Substitutions in an antibody Fv directed at human SH3BGRL

The target was the human adapter protein SH3BGRL: VIRVYIASSSGSTAIKKKQQDVLGFLEANKIGFEEKDIAANEENRKWMRENVPENSRPATGYPLPPQIFNESQYRGDYDAFFEARENNAVYAFLGLTAPPGSKEAEVQAKQQA

The starting Fv, numbered sequentially along each chain, was: VH: EVQLVESGAEVKKPGSSVKVSCKASGGTFSNYAIHWVRQAPGQGPEWMGWIFPILGIAKYAPKFQGRVTITADDFAGTVYMELSSLRSEDTAMYYCARDEYWDSGMDVWGKGTTVTVSS VL: QSVLTQPPSVSAAPGQKVTISCSGSSSNIGNNYVSWYQQLPGTAPKLLIYDNNRRPSGIPDRFSGSKSGTSATLGITGLQTGDEANYYCGTWDSSLSGPVVFGGGTKLTVL

Predicted starting complex, target first:
């Protein structure tokens, strides 16, 4: 299951927008996911801190939400998600199979042709 | 290099409130925890609470719950601590301190500001 | 009474070694990171050790930290007269999701 770590009470408009962009995409494409709130839940905060890879963290400070996992496997942050979406590779980014007849499946077939 | 600067010293009457600011030079607090710690004369540090601006949460020590409010203005890189219903026992040096995570350790401290509560 | 217990004082001659203990419980030292602070007279505390045993940039390696069970230890070797200060341990206390708690402090005298 896809798990998206988010801060529901973030004071940053940019962070709120990025979180909604990710969640809205998953909802619109009927991809199952769980929200993991790091603002309200200390265990989620600790888990995200410990499981975002070192090379995916800011130089200093706490990693910025949203952070995207498939089960416990790290997939990326908002920038990685955005890039995957621009390349029609979101299912691959999430570690999922693109549905037959989907935009992603169609684009992949054309790029290999 | 980040430096933290608290607002100036204050003398207050019992029952009043004080609001102390903490500014970061050369940056913002957005993805750090900012702690408020006070130290009465001749005593050790006493934790009052923290704020984590990017997460939008603040926590307070039980002793201060209901009297302390910690807020942040990410745009200006300023954090505020307001302590209400002041008593003579609140006379202390007040520090803000930065922590990379809420539980790692406070790596940058302000120089502190004195709040004196006298009748 | 501090949640974390430190000896009130320690002393040693220049060049020698001291250790400063910090005793707590499972809800604080046992399950959380320990930090150590030096406070010279008239100054703000300064971080010496974070995450149990790590040093910030600029802290010499003669300062060391360790943790075992519900106790933490600050080690200082090659003592200098400038090390004369109060030393505090601090940690997160998981009971009630915080607060941060500090030890009562240890005054180091360099004779």

The structures and binding effects described here, however plausible, were computed and not measured.

The first candidate carried heavy-chain E100S/W102Q/D103T, and its predicted binding was essentially unchanged. Heavy-chain Trp102 had lain against target Arg45, Lys46, Arg49 and Tyr62, whereas glutamine hydrogen-bonded to the backbone of target Pro58 and Gly61. Heavy-chain Ser100 lacked the glutamate's hydrogen bond to the target Gly61 backbone, and heavy-chain Thr103 lacked the aspartate's salt bridge to target Arg49. The new hydrogen bonds may have offset these losses. The starting design remained the running best.

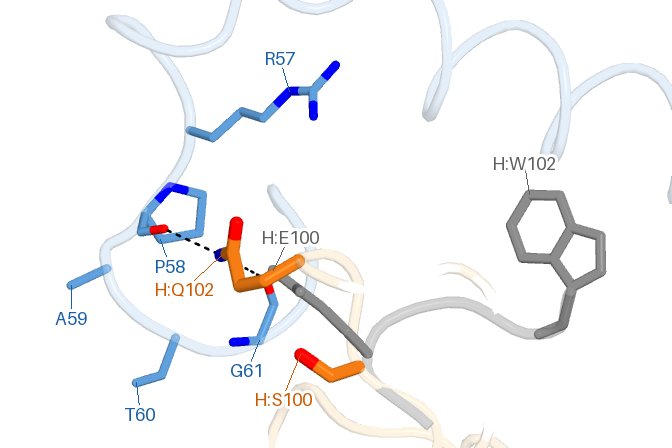
Heavy-chain W102Q/E100S beside target Arg57 to Gly61, with the old binder laid onto the new pose, old side chains in gray, new ones in orange and target residues in blue. Here and below, any dashes link polar atoms that lie close in one sampled model; the description keeps to bonds found in a majority of the models.

Light-chain N32Q/R54K also left predicted binding about the same and was not kept. Neither original residue had a steady contact with the target. The longer Gln32 of the light chain just reached target Glu42 and Lys46, and neighboring light-chain Tyr33 settled against target Lys46 and Glu50, while heavy-chain Asn31 lost its packing with target Gly61.

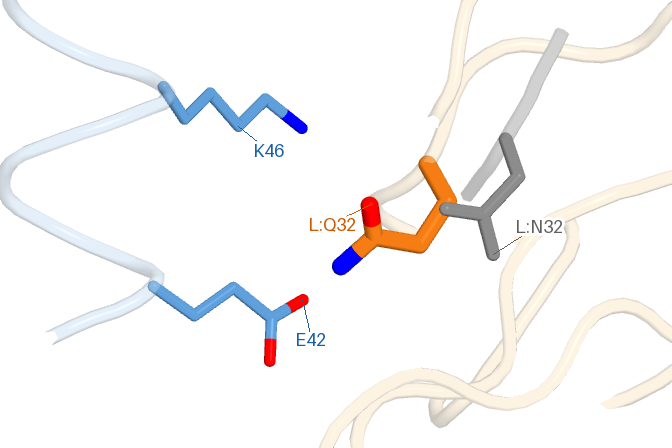
Light-chain N32Q with target Glu42 and Lys46.

With light-chain N32Q/R54K/G98A, the Fv was a slightly better predicted binder and became the running best. It differed from the previous candidate only by G98A, which pointed to that substitution as the source of the gain. Light-chain Ala98, in CDR-L3, grazed target Glu42, where glycine had made no steady contact. Its methyl group may have added a little surface or restrained the loop. Light-chain Gln32 only brushed target Lys46.

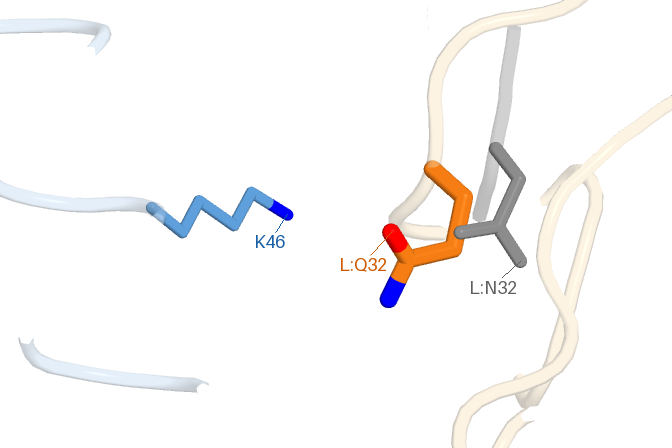
Light-chain N32Q with target Lys46.

Adding light-chain K54E/S94T/P99G improved predicted binding slightly, and all three substitutions were carried forward. Light-chain Thr94 came into marginal contact with target Glu42, while the other two positions stayed clear of the target. The backbone of heavy-chain Gly56 recovered a hydrogen bond to target Ser9 seen in the starting design. Exchanging lysine for glutamate may have suited the positively charged target helix bearing Arg45, Lys46 and Arg49, but no substitution could be credited individually.

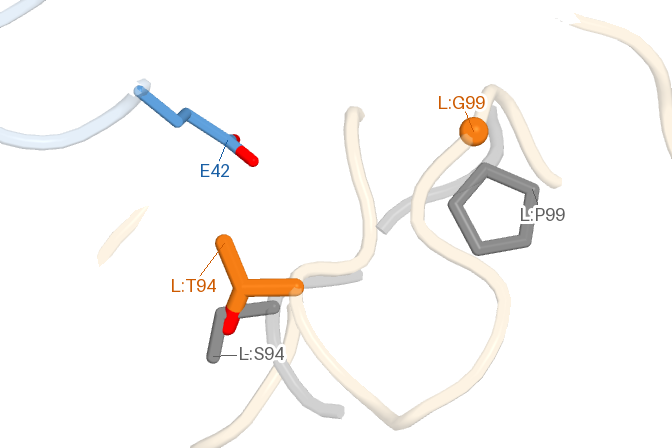
Light-chain S94T/P99G with target Glu42.

Heavy-chain N31R combined with light-chain Q32N was expected neither to help nor to hurt, so the running best stood. In CDR-H1, the arginine preserved a hydrogen bond to the backbone of target Thr60 and laid its long side chain against target Pro58 and Leu64, but a backbone hydrogen bond with target Tyr62 was lost at that position. At light-chain position 32, asparagine hydrogen-bonded to target Lys46, as glutamine by then did in the running best.

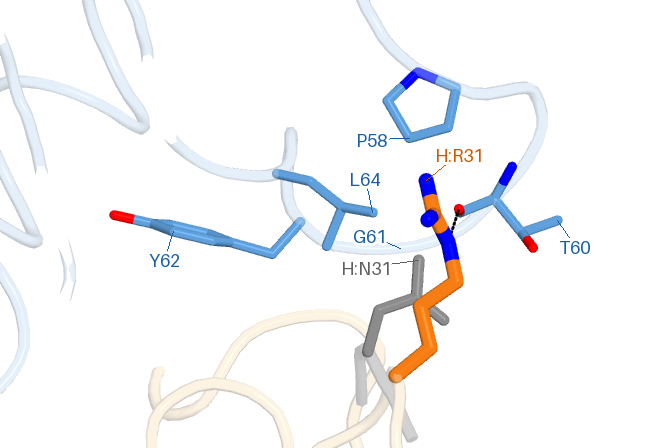
Heavy-chain N31R with target Pro58, Thr60, Gly61, Tyr62 and Leu64.

The candidate bearing heavy-chain L55T and light-chain T94H was predicted to bind far worse and was discarded. It could not be placed reliably on the target, so its contacts were unknown. Heavy-chain Leu55, in CDR-H2, had nestled against target Ile38, Arg45 and Tyr62 while its backbone hydrogen-bonded to target Ser9. A shorter, more polar threonine would probably fill that space poorly, although a bulky histidine near target Glu42 could also have contributed.

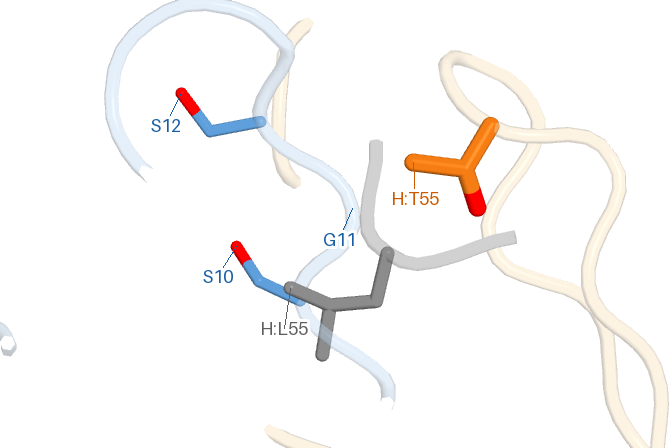
Heavy-chain L55T with target Ser10, Gly11 and Ser12, the old binder laid onto the new pose.

Light-chain Q32H/E54K made no appreciable difference to predicted binding and was not adopted. The histidine gave up the glutamine's hydrogen bond to target Lys46 and only skimmed target Glu42, and light-chain position 54 had no steady contact with either charge. Elsewhere, heavy-chain Leu55 gained a backbone hydrogen bond with target Ser10, and heavy-chain Ile57 parted from target Arg45.

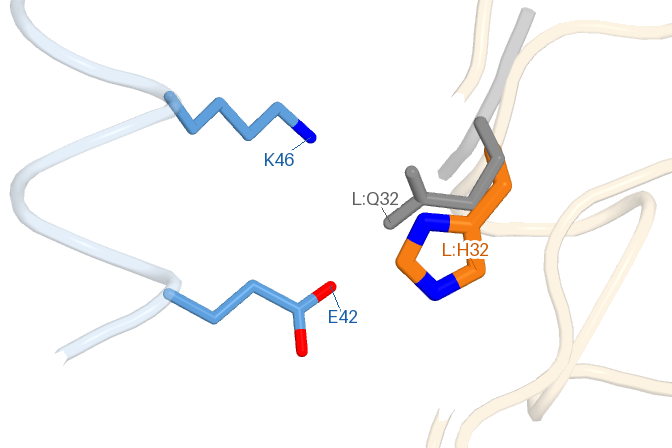
Light-chain Q32H with target Glu42 and Lys46.

Heavy-chain G27F, made alone, was expected to help slightly and entered the running best. Neither glycine nor phenylalanine at this CDR-H1 position made steady contact with the target, and heavy-chain Asn31 lost its hydrogen bond to the target Thr60 backbone. The contacts therefore did not explain the gain. One possibility was that the aromatic ring helped to hold the loop in shape from within the antibody.

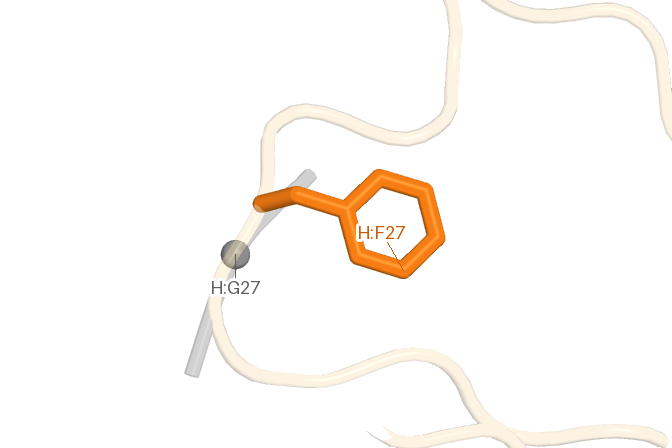
Heavy-chain G27F, with no target residue near enough to be drawn.

When light-chain Q32H was tested by itself, predicted binding stayed level and the glutamine was retained. The hydrogen bond to target Lys46 gave way to a faint contact. Heavy-chain Asn31 re-engaged target Thr60 and Gly61, and heavy-chain Leu55 reached target Ala7, while heavy-chain Ile57 again left target Arg45. The glutamine's hydrogen bond thus appeared dispensable or easily compensated.

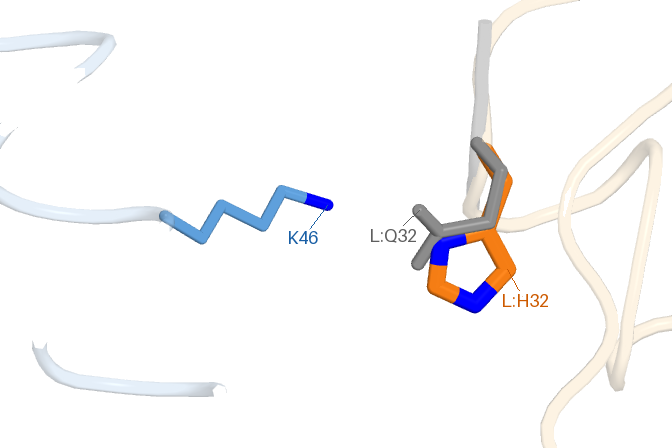
Light-chain Q32H with target Lys46.

Heavy-chain F52W gave a comparable predicted binder and was not carried forward. Both aromatic side chains rested against target Tyr62. With tryptophan, hydrogen bonds appeared between the backbones of heavy-chain Ile54 and target Gly11, and between light-chain Tyr33 and target Arg49. However, heavy-chain Tyr32 lost its packing against target Thr60 and Gly61, as did light-chain Trp92 against target Glu42. The larger ring seemed to redistribute contacts without net benefit.

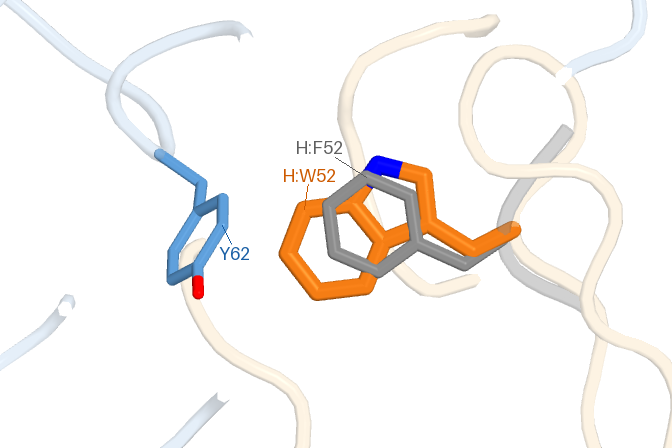
Heavy-chain F52W with target Tyr62.

Light-chain Q32N, which restored the starting residue, was predicted to bind slightly better and became the running best. The shorter asparagine made only glancing contact with target Lys46 in place of a hydrogen bond, and heavy-chain Ile54 gained packing against target Ser12. This again suggested that the bond was worth little. The local contacts did not account for the gain, and the same reversion had brought none earlier alongside heavy-chain N31R.

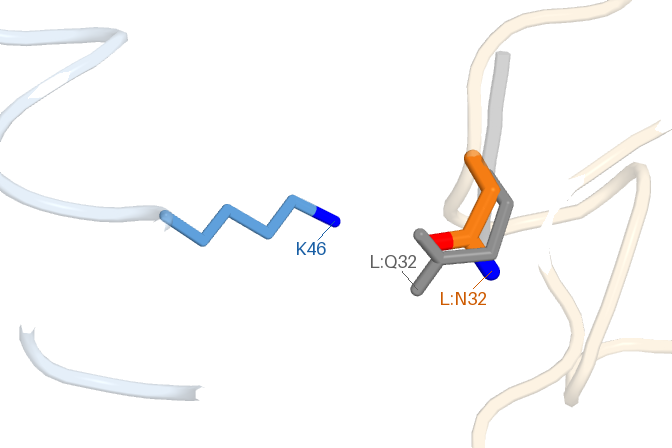
Light-chain Q32N with target Lys46.

Heavy-chain W102Y with light-chain E54K/T94S was probably a poorer predicted binder and was set aside. In CDR-H3, the tyrosine kept the tryptophan's packing against target Arg45 and Tyr62, but not against target Lys46 and Arg49. It hydrogen-bonded to the target Lys46 backbone instead, and further hydrogen bonds linked light-chain Ser94 to target Glu42 and heavy-chain Ser104 to target Arg49. These may not have replaced the broad indole surface lying against the long basic side chains, although the light-chain substitutions could have shared responsibility.

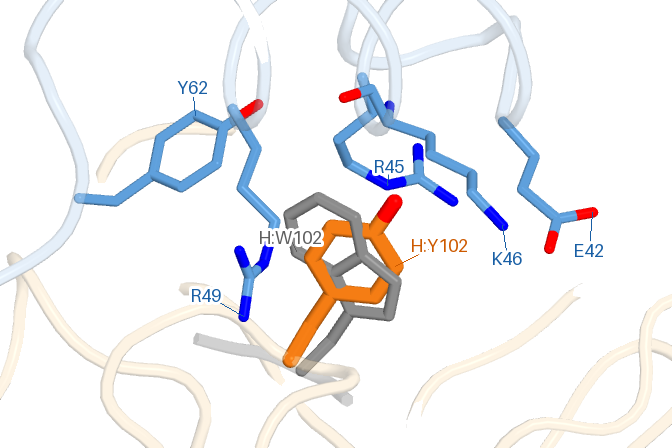
Heavy-chain W102Y with target Glu42, Arg45, Lys46, Arg49 and Tyr62.

The single substitution light-chain N31Y greatly reduced predicted binding and was rejected. The backbone of this CDR-L1 asparagine had hydrogen-bonded to target Lys46, whereas the tyrosine simply leaned against that lysine. Hydrogen bonds from heavy-chain Tyr32 to target Thr60 and from heavy-chain Gly56 to target Ser9 also disappeared, along with the packing of heavy-chain Leu55 against target Tyr62. New contacts, including a salt bridge between heavy-chain Lys59 and target Glu42, did not compensate. Such distant changes suggested that the bulky ring had shifted the whole Fv on the target.

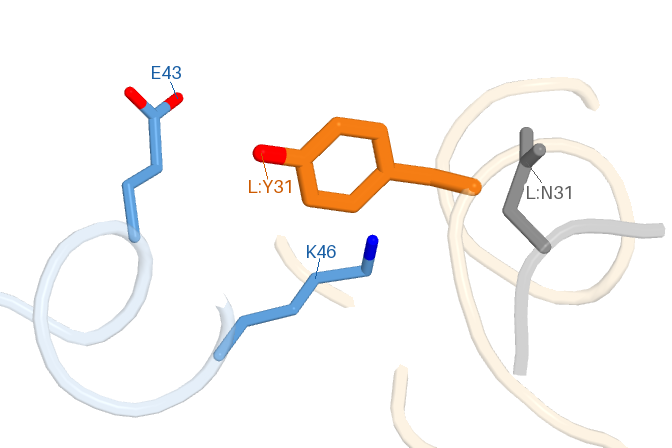
Light-chain N31Y with target Glu43 and Lys46.

A candidate with heavy-chain A33V and light-chain E54K/T94S was expected to be a weaker binder, leaving the running best in place. None of the new residues contacted the target steadily. Packing was nevertheless lost between heavy-chain Trp50 and target Arg45, heavy-chain Ile54 and target Ser12, and light-chain Tyr33 and target Arg49. The branched valine may have crowded neighboring loops, but the same light-chain pair had accompanied heavy-chain W102Y and could not be excluded as a cause.

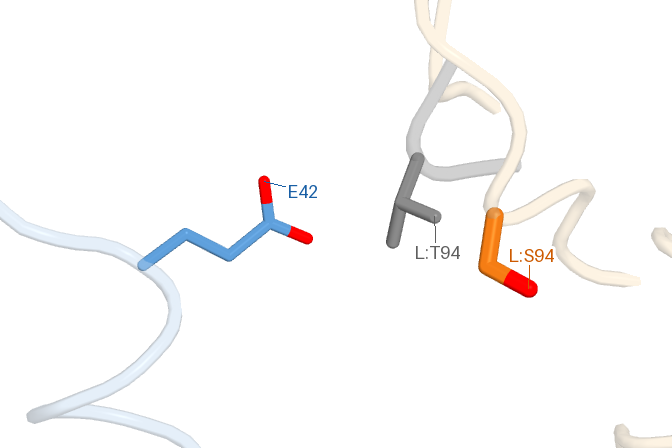
Light-chain T94S with target Glu42.

Heavy-chain E100L improved predicted binding and was kept. The CDR-H3 glutamate had lain against target Thr60 and Gly61 and hydrogen-bonded to the backbone of the latter, whereas leucine touched target Gly61 and Tyr62 only lightly. Heavy-chain Asn31 gained packing against target Leu64, and heavy-chain Trp50 lost it with target Arg45. The contacts alone did not explain the improvement. Partly burying a carboxylate without a salt-bridge partner may have cost more than its hydrogen bond returned. Serine had also removed this charge in the first candidate, where the accompanying substitutions could have masked a benefit.

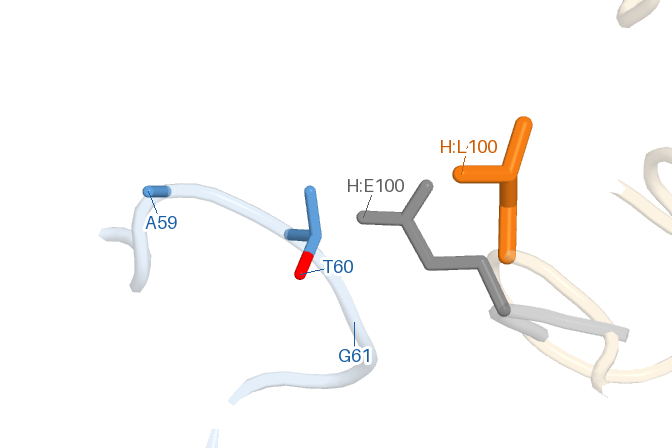
Heavy-chain E100L with target Ala59, Thr60 and Gly61.

Heavy-chain L100Y/Y101Q was expected to hurt severely and was dropped. No dependable binding arrangement emerged for it. Heavy-chain Tyr101 had packed against target Arg49, Gly61 and Tyr62 and hydrogen-bonded to target Arg57, bridging the helix and the adjacent loop. Glutamine probably could not replace that ring, and a tyrosine at heavy-chain position 100 may have been too large, but the two effects were not separated.

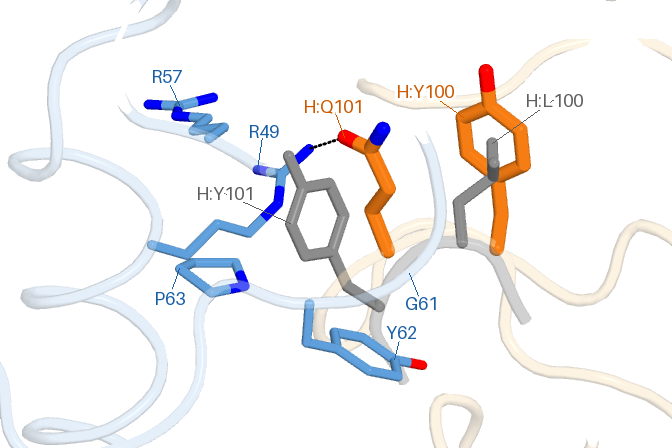
Heavy-chain L100Y/Y101Q with target Arg49, Arg57, Gly61, Tyr62 and Pro63, the old binder laid onto the new pose.

Pairing heavy-chain Y32M with light-chain Y33W produced a much poorer predicted binder, which was not retained. Heavy-chain Met32 still lay against target Thr60 and Gly61 but lacked the tyrosine's hydrogen bonds to the threonine's side chain and backbone. Light-chain Trp33 covered target Arg49 and Glu50 but lost the hydrogen bond to the glutamate. Heavy-chain Leu55 and Ile57 also came away from target Tyr62 and Arg45, respectively. At one or both positions, packing apparently could not stand in for tyrosine's hydrogen bonding.

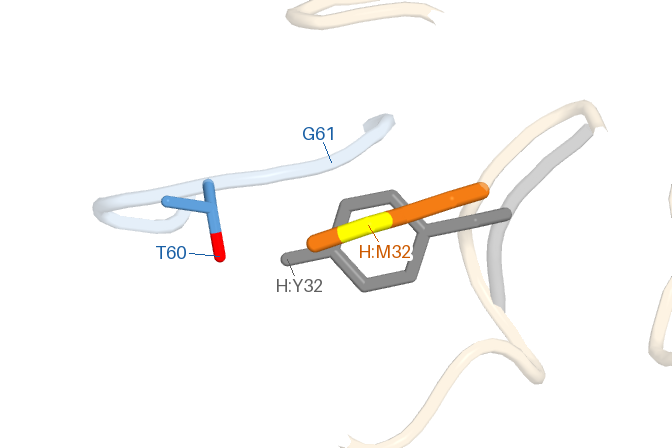
Heavy-chain Y32M with target Thr60 and Gly61.

The best design overall carried heavy-chain G27F/E100L and light-chain R54E/S94T/G98A/P99G. It was expected to be a far stronger binder than the starting Fv, and its interface was modelled with confidence.

Its sequence was: VH: EVQLVESGAEVKKPGSSVKVSCKASGFTFSNYAIHWVRQAPGQGPEWMGWIFPILGIAKYAPKFQGRVTITADDFAGTVYMELSSLRSEDTAMYYCARDLYWDSGMDVWGKGTTVTVSS VL: QSVLTQPPSVSAAPGQKVTISCSGSSSNIGNNYVSWYQQLPGTAPKLLIYDNNERPSGIPDRFSGSKSGTSATLGITGLQTGDEANYYCGTWDTSLSAGVVFGGGTKLTVL

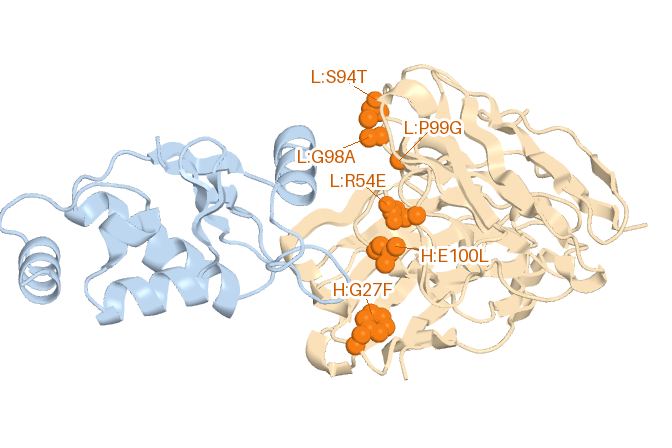
The whole final complex, with the target in pale blue, the binder in pale orange and side chains that differ from the start as orange spheres.

Taken together, the predictions favored a binder that surrounded target Tyr62 and the helix from target Arg45 to Arg49 with aromatic side chains, supplied by heavy-chain Phe52, Tyr101 and Trp102. Aliphatic heavy-chain Ile54, Leu55 and Ile57 covered the nonpolar surface around target Ile15, Ile38, Ala39 and Leu64, while the CDR-H2 backbone hydrogen-bonded to target Ser9, Ser10 and Gly11. Heavy-chain Tyr32 and light-chain Tyr33 combined packing with hydrogen bonds to target Thr60 and Glu50, respectively, and light-chain Trp92 engaged target Glu42. Acidic residues had a partner in target Arg49, which formed salt bridges with heavy-chain Asp103 and light-chain Asp51, whereas leucine was preferred to glutamate at heavy-chain position 100. Peripheral changes such as heavy-chain Phe27 and light-chain Ala98 offered slight gains, and light-chain position 32 tolerated asparagine, glutamine and histidine.

The predictions most directly disfavored a bulky tyrosine in place of the small, polar light-chain Asn31. On the evidence of combined substitutions only, they also argued against polar replacements for heavy-chain Leu55 or Tyr101, the loss of heavy-chain Tyr32 and light-chain Tyr33, a larger residue at heavy-chain Ala33 and, less certainly, tyrosine in place of heavy-chain Trp102.